# Refining a minibinder against a sugar O-acetyltransferase

The starting design is a helical minibinder of 86 residues that rests against the loops and strands of a sugar O-acetyltransferase from Lactobacillales. All structures and binding outcomes here are computed, not measured.

Target: MRTLDEAEKLRLAKLSIFDKINKGDWYQYSKEVELQKIVKNSSQKISEINDKAKENIDEARKLLEDFLPNLPQSSEIYFPIIALEYPNRFKVGENTFINSGLQIISAGKVKIGKNCFIGPNCQLFTPNHHARDVFLRREGWQYDGPIVIGNDCWLGGSVILLPGVSLGDDVVVGAGSVVTKSFPSHCIIAGNPARLIKNE

Starting design: MSEVAKKIAKKLSPEQVEEIKELKAELDKEDPDEIDKFDVLQAILQIMDVDDEESFDLAMELVDEIALYDDAEEVVEFVEEILEAQ

Here is the predicted structure of the unmutated complex.
Amino acid sequence: MRTLDEAEKLRLAKLSIFDKINKGDWYQYSKEVELQKIVKNSSQKISEINDKAKENIDEARKLLEDFLPNLPQSSEIYFPIIALEYPNRFKVGENTFINSGLQIISAGKVKIGKNCFIGPNCQLFTPNHHARDVFLRREGWQYDGPIVIGNDCWLGGSVILLPGVSLGDDVVVGAGSVVTKSFPSHCIIAGNPARLIKNE
Amino acid sequence: MSEVAKKIAKKLSPEQVEEIKELKAELDKEDPDEIDKFDVLQAILQIMDVDDEESFDLAMELVDEIALYDDAEEVVEFVEEILEAQ
Repeated sequence: MRTLDEAEKLRLAKLSIFDKINKGDWYQYSKEVELQKIVKNSSQKISEINDKAKENIDEARKLLEDFLPNLPQSSEIYFPIIALEYPNRFKVGENTFINSGLQIISAGKVKIGKNCFIGPNCQLFTPNHHARDVFLRREGWQYDGPIVIGNDCWLGGSVILLPGVSLGDDVVVGAGSVVTKSFPSHCIIAGNPARLIKNE
Repeated sequence: MSEVAKKIAKKLSPEQVEEIKELKAELDKEDPDEIDKFDVLQAILQIMDVDDEESFDLAMELVDEIALYDDAEEVVEFVEEILEAQ
């Protein structure tokens, strides 16, 4: 990762915001009006959807289809949704079920495969702040690591995925786990930090 | 040569190939003991821009292959194989 010195800051200032995000480059959210508008609009839409779900679940699902037009008809997301900041940067495969309380804090891309069960209150985070330089952290510099979840995965309730985590196919994550690194297909993992649990 | 590296090489645009070259150059400057295979995995996935079904399937193959590696030299060689398959 490039050192965030004055020359790098000048280089970054010339790039479009989504190009920076997609490449994992540094950016400052507080200086990106476009991002702030997207997040504000998404927060308002989610509030409307959640309120409608208290009255009429079928109407709430229609609002959700407008918010997430690429959500397959065979897949479901239960309400309430806590956060889904960038709807165009979130994709879900066919026949995937996501329980209530989903929270996605992301300008990085998040993709979930087919035939998954995602437990309640799962949290997917793509942003990192500067881990070692207090001044750069104070200035709000961040970068994103994308999250990818393969097909046929089962995440228990209250699972947290940290930035840059990729899970292969057929991964089971125990409830309450914090997944800090990637795991290949056909694993059962659990804990904080999540580790491999022997699979028979 | 890895079949996954060949598949990745065939999918990359010229701009993405240049990004892989930059990644390789950065890895060559690093202490091998400081290279984390999952950081390299993340970098490759970001360069690939996993956005369609074909790239998603390839990403799953990549995760499984990188997970098998024991040391930094294997993952650096994998990056070189992507370039050699061009």

Target residues are always labelled as such, and all others belong to the binder. On helix 4, F56 and M60 lie against the surface around target V148 and G150, D64 hydrogen-bonds to target S185, and A67 meets target P184. On helix 3, F38 covers target K181 and S182, while Q42 and Q46 rest on target P146. The acidic residues E22, D49, D51 and E53 form salt bridges with the target.

Each candidate is made from the parent sequence, meaning the best design so far.

## 1. Candidate E19N/Q46H/D51N

With the starting design as the baseline, E19N/Q46H/D51N sharply lowers predicted affinity. In the parent, E19 only grazes target K23, but Q46 hydrogen-bonds to the backbone of target D144, and D51 pairs with target K91 and K109. Neutral asparagine cannot keep those salt bridges. The candidate has no reliable pose, however, so the cause is unresolved.

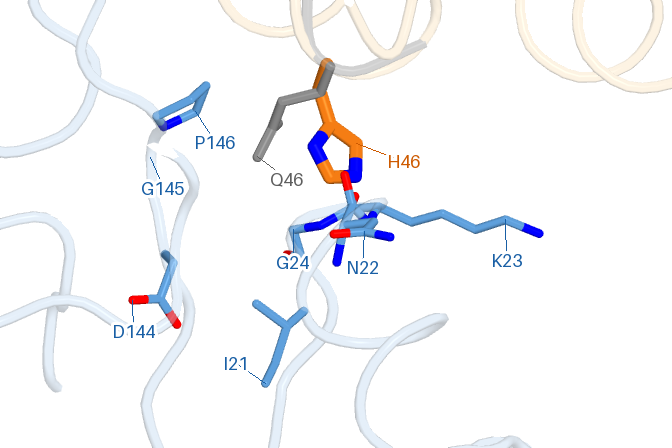
Q46H overlaid on the parent's pose, with the old side chain gray, the new one orange, and target residues including K23, D144 and P146 blue. Throughout, dashed lines are the polar contacts of just the one model drawn; some don't hold up in repeat predictions, and the text doesn't count them.

## 2. Candidate E19K/L41M/A67T

Variant E19K/L41M/A67T is modelled as a severely compromised binder. The original contacts are modest: E19 brushes target K23, L41 brushes target S182, and A67 sits on target P184. Lysine may be repelled by target K23, but without a dependable pose, the contacts do not explain so large a loss.

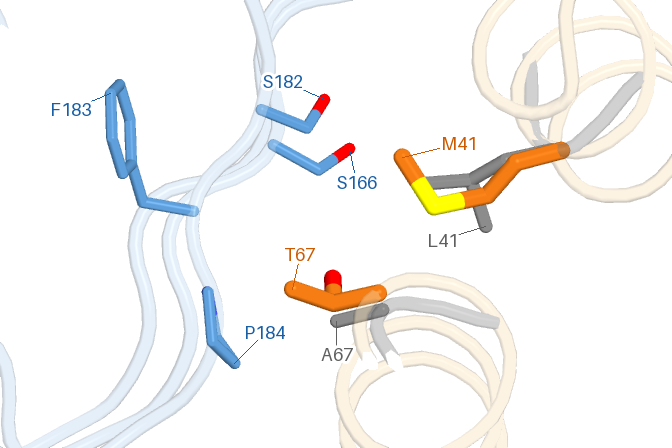
L41M and A67T overlaid on the parent's pose, beside target S166, S182 and P184.

## 3. Candidate M60N

Predicted binding under M60N is greatly impaired. Methionine spreads over target V148, G150 and G168, whereas asparagine touches only target D169, to which it hydrogen-bonds. Valine and glycines offer a surface suited to a long nonpolar side chain, and the new polar bond apparently cannot repay the lost packing.

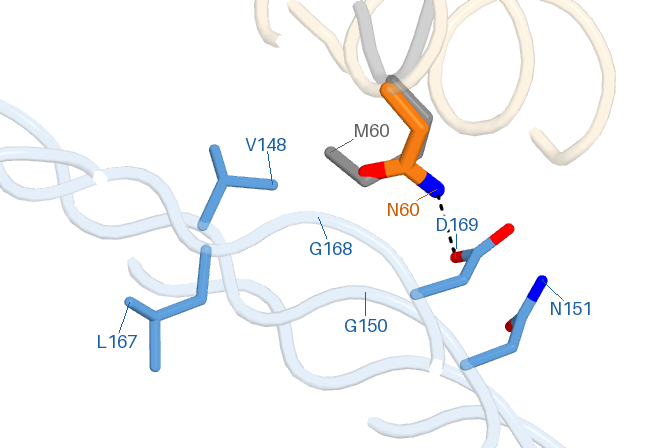
M60N with target V148, G150, G168 and D169.

## 4. Candidate E19Q/M60E/A67G

The E19Q/M60E/A67G variant is expected to bind far worse, and it cannot be placed with confidence. Glutamate brings a charge to the position that covered target V148, a plausible penalty. Glycine also removes the methyl group that met target P184 and may loosen helix 4, so no single replacement can be blamed.

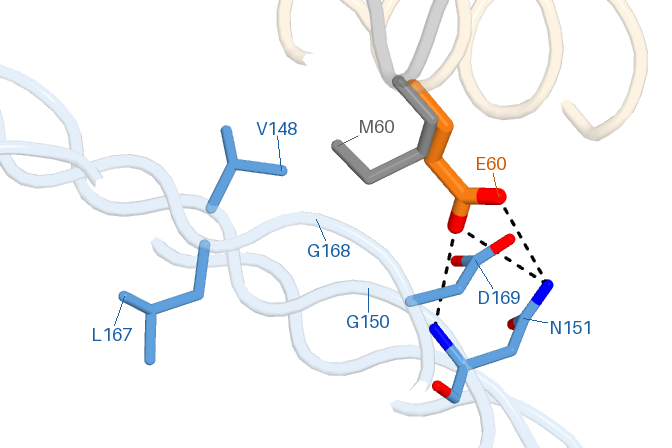
M60E with target V148, G150, G168 and D169.

## 5. Candidate E22K/D49I/D51E

Relative to the parent sequence, E22K/D49I/D51E greatly lowers computed affinity. E22 originally pairs with target R2, and D49 with target K109. The replacements reverse the first charge, remove the second and lengthen the acid at 51. No trustworthy pose emerges, but a poorer match to these basic groups is a reasonable inference.

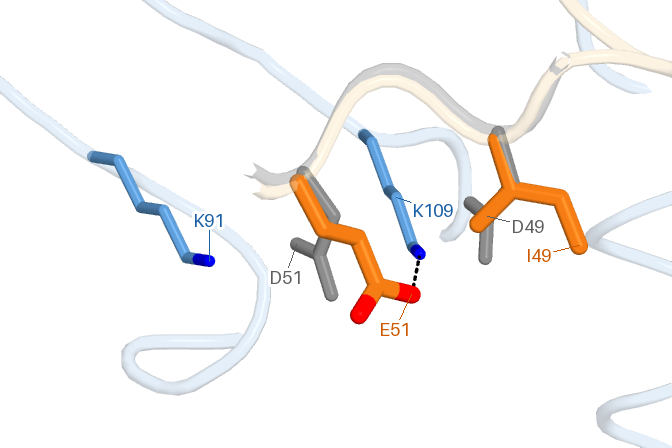
D51E and D49I beside target K91 and K109.

## 6. Candidate Q46H/E53P/D64S

Variant Q46H/E53P/D64S behaves as a much weaker binder in the prediction, with no settled placement. It alters the partners of target D144, K114 and S185 together. Proline cannot keep the salt bridge to target K114, and serine may be too short to reach target S185, though these effects cannot be separated.

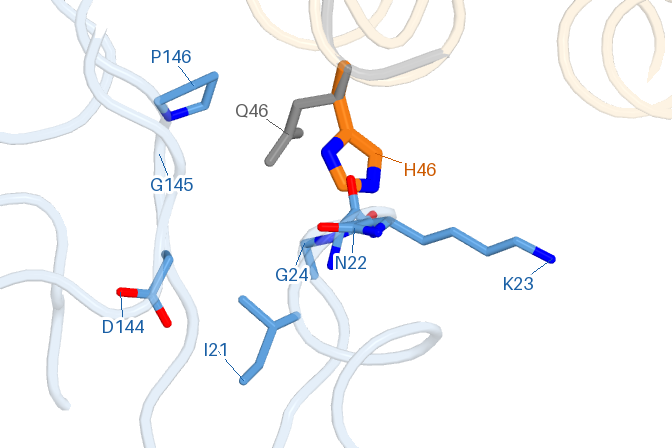
Q46H superimposed on the parent's pose, near target K23, D144 and P146.

## 7. Candidate E15N/E22M/F38M

Modelled binding under E15N/E22M/F38M is strongly impaired. Position 15 loses its faint contact with target K23, and position 22 its salt bridge to target R2. M38 retains target S182 but leaves target K181. Both the lost charge pair and the loss of a broad aromatic face may contribute.

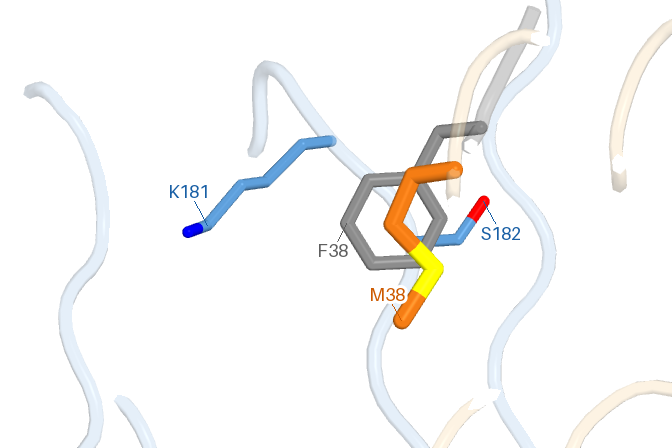
F38M against target K181 and S182.

## 8. Candidate Q46K

The Q46K variant is predicted to bind far worse. Glutamine rests on target P146 and bonds to the backbone of target D144, while the lysine variant finds no convincing pose. One possible reason is that a positive charge is unwelcome near target K23.

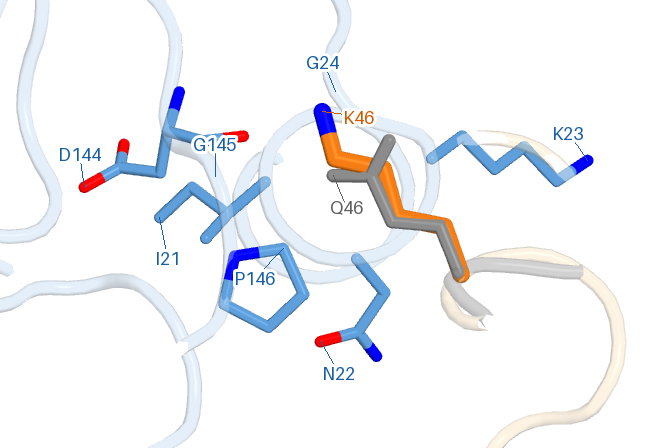
Q46K overlaid on the parent's pose, near target K23, D144 and P146.

## 9. Candidate E53T/F56M/D64E

Against the parent sequence, E53T/F56M/D64E steeply lowers predicted affinity. The F56 ring spans target K111, G113 and V148 through G150, a patch that flexible methionine may cover less well. Threonine also removes the charge facing target K114, and glutamate lengthens the partner of target S185. The new pose is too uncertain to distinguish these causes.

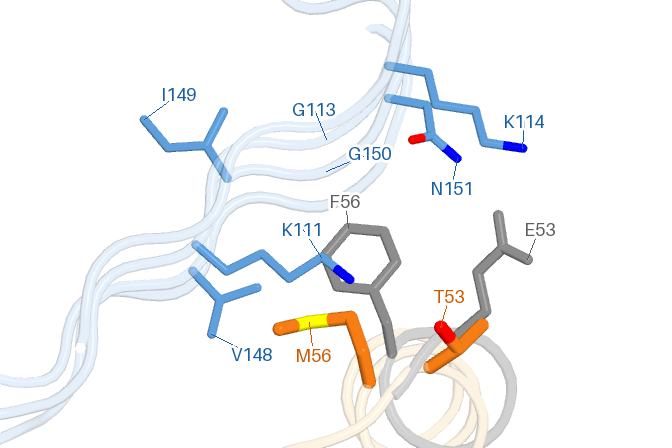
F56M and E53T with target K111, K114 and V148 through N151.

## 10. Candidate Q42M/D51E/D52E

Variant Q42M/D51E/D52E is computed to be a weaker binder. M42 keeps the contacts with target P146 and G164. E51 still pairs with target K109 but loses the salt bridge to target K91, and its backbone hydrogen bond moves to target K111. Position 52 stops brushing target K111, and M60 leaves target V148. The longer loop side chains may shift how the binder sits.

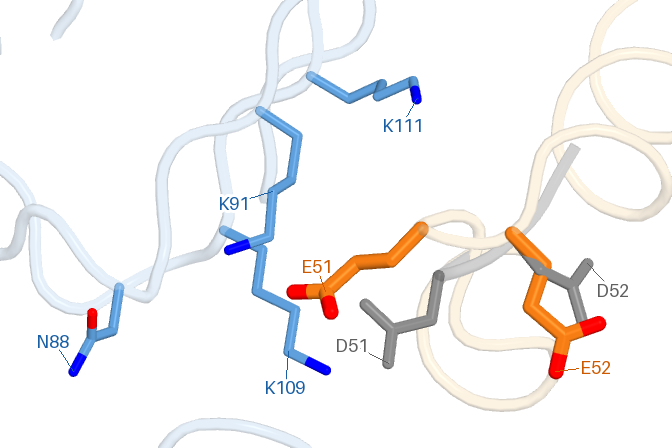
D51E and D52E with target K91, K109 and K111.

## 11. Candidate L41N

Predicted binding under L41N is improved. Leucine scarcely reaches target S182, whereas asparagine hydrogen-bonds to target S166, and V63 now settles against that same serine. A small amide appears to suit this polar spot better than an underused hydrocarbon. This candidate becomes the parent sequence.

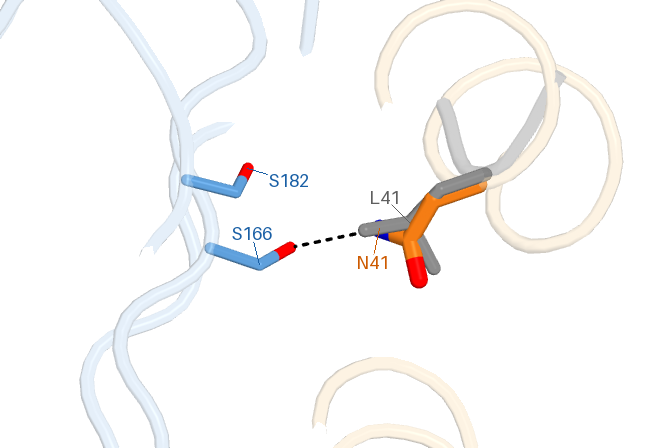
L41N with target S166 and S182.

## 12. Candidate Q42E/L45T/D64N

The Q42E/L45T/D64N variant is expected to bind better than its L41N parent. E42 keeps target G164 but releases target P146, T45 remains only lightly engaged, and N64 preserves the hydrogen bonds to target S185, which evidently need no charge. Elsewhere, Q46 gains contact with target K23 and F56 with target N151, while E19 loses a salt bridge to target K23.

The gain may reflect a subtly better seating, but it cannot be assigned to one replacement. All three join L41N in the parent sequence.

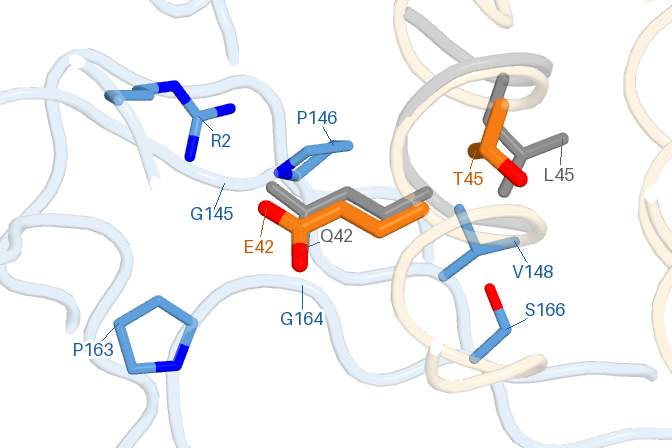
Q42E and L45T with target P146, V148, G164 and S166.

## 13. Candidate F38Y/Q46I/D49Q

With the updated parent as the baseline, F38Y/Q46I/D49Q lowers modelled affinity. Y38 still covers target K181 and S182. I46 lies against target K23, G24 and P146 without bonding to target D144. Q49 trades the salt bridge with target K109 for hydrogen bonds to that lysine and the backbone of target N22, and D51 loses its bonds to target K91. Weaker charge pairing at the loop is a possible cause.

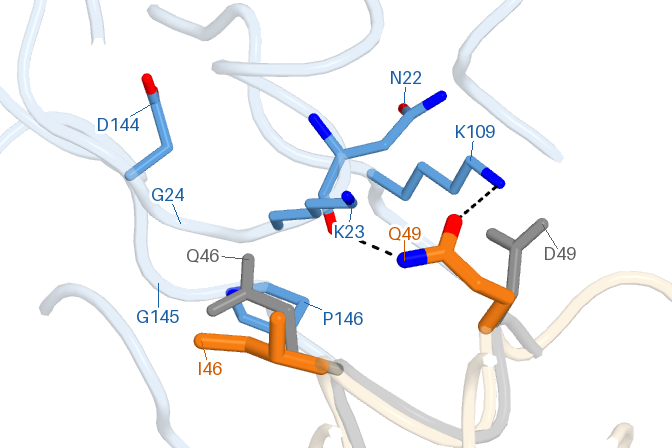
Q46I and D49Q with target N22, K23, K109, D144 and P146.

## 14. Candidate N41F/V50S/N64S

Variant N41F/V50S/N64S is modelled as a badly compromised binder, with no reliable pose. Phenylalanine cannot supply the hydrogen bond from N41 to target S166, and serine shortens the partner of target S185. V50 has no steady target contact, so any effect there may be indirect.

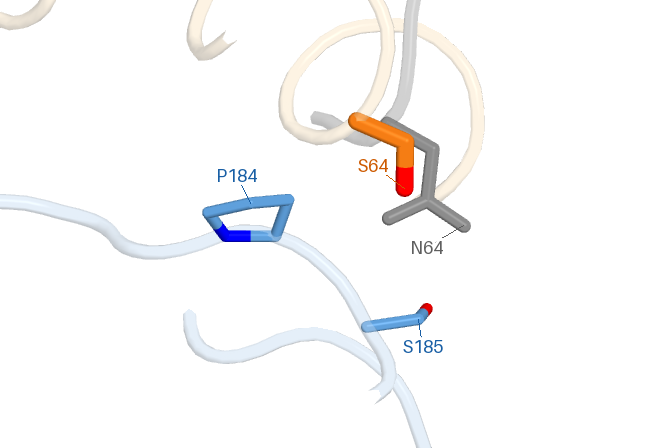
N64S beside target P184 and S185.

## 15. Candidate Q46H/F56D/N64S

Computed binding under Q46H/F56D/N64S is severely impaired, and the placement is uncertain. Aspartate puts a small charged group where the F56 ring covers the surface around target V148, probably a costly exchange. The partners of target D144 and S185 also change and may share responsibility.

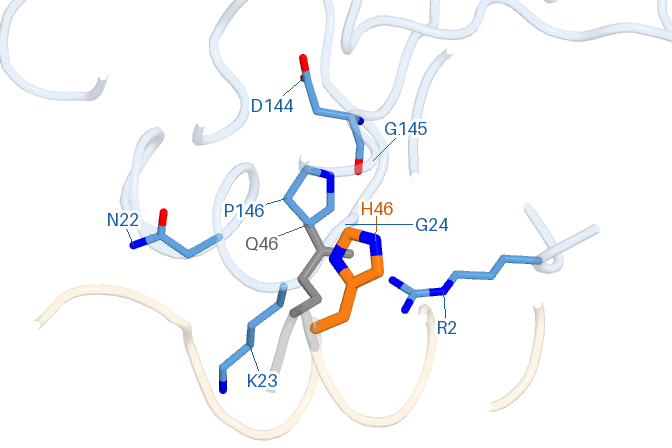
Q46H with target N22, K23, D144 and P146.

## 16. Candidate A67F

The A67F variant is predicted to bind about as well as the parent. The ring keeps the contact with target P184 and adds target F183. V63 gains target S182, while D51 loses its backbone hydrogen bond to target K91. There seems to be room for bulk here but little net reward, and the parent retains alanine.

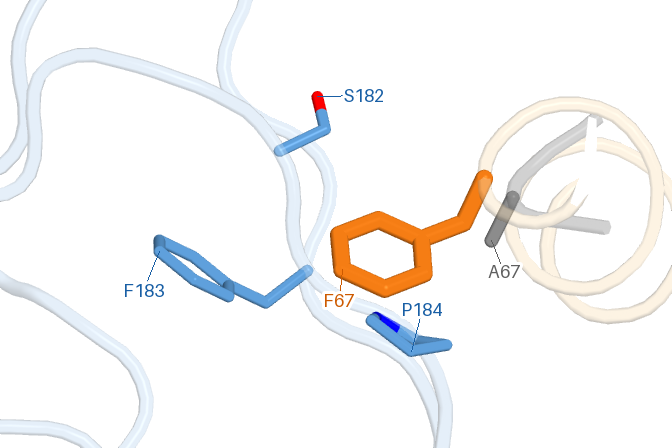
A67F with target S182, F183 and P184.

## 17. Candidate Q46I

Q46I keeps predicted affinity at about the parent's level. Isoleucine stays against target K23 and P146 but gives up target N22 and the hydrogen bond to target D144, while E19 regains its salt bridge to target K23. That hydrogen bond thus appears dispensable in this parent, and the loss in candidate 13 more likely involves F38Y, D49Q or the combination. The parent keeps glutamine.

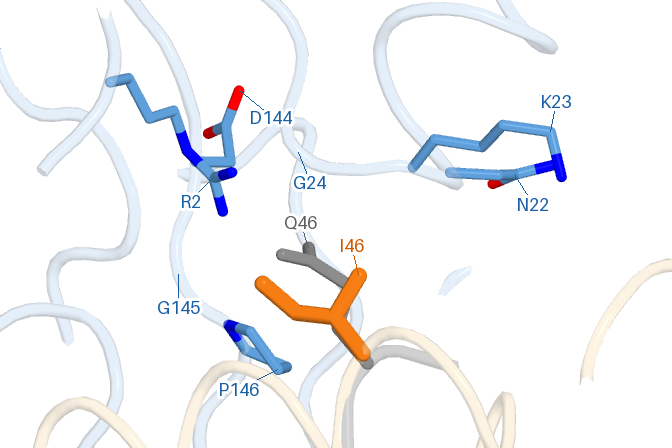
Q46I with target N22, K23, D144 and P146.

## 18. Candidate D49P/F56Y/A59V

Variant D49P/F56Y/A59V behaves as a far poorer binder in the prediction. Proline removes the charge that pairs with target K109 and constrains the loop. The added hydroxyl at 56 and the branched side chain at 59, where alanine just reaches target V148, could crowd the interface. Without a dependable pose, these remain conjectures.

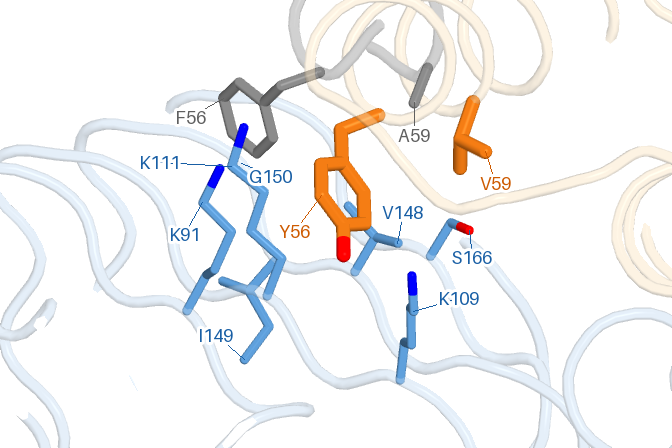
F56Y and A59V with target K111, V148, I149 and G150.

## The resulting design

The best design is candidate 12, which carries L41N/Q42E/L45T/D64N relative to the start. It is predicted to bind far better than the starting design, and its interface is modelled with confidence.

Final sequence: MSEVAKKIAKKLSPEQVEEIKELKAELDKEDPDEIDKFDVNEAITQIMDVDDEESFDLAMELVNEIALYDDAEEVVEFVEEILEAQ

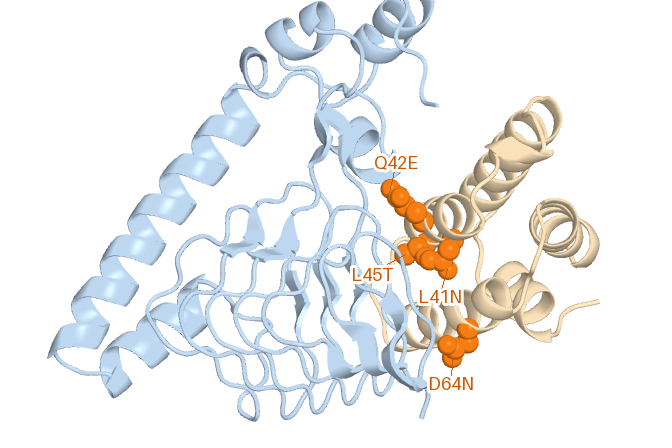
The final complex, with the target pale blue, the binder pale orange, and the side chains from L41N/Q42E/L45T/D64N as orange spheres.

## What this target wants from a binder

The predictions favor a nonpolar center, with F56 and M60 covering the surface around target V148 and G150. Around it they favor amides at 41 and 64 for target S166 and S185, and aspartates at 49 and 51 for the basic patch of target K91 and K109. F38 and V63 add packing, and E42 and T45 are favored as a set with N64. Position 46 accepts glutamine or isoleucine, and position 67 alanine or phenylalanine.

The clearest things to avoid are a short polar side chain at 60 and lysine at 46, each tested alone. On the less direct evidence of combined replacements, the predictions also disfavor replacing F56, removing the loop's negative charges and shortening position 64 to serine.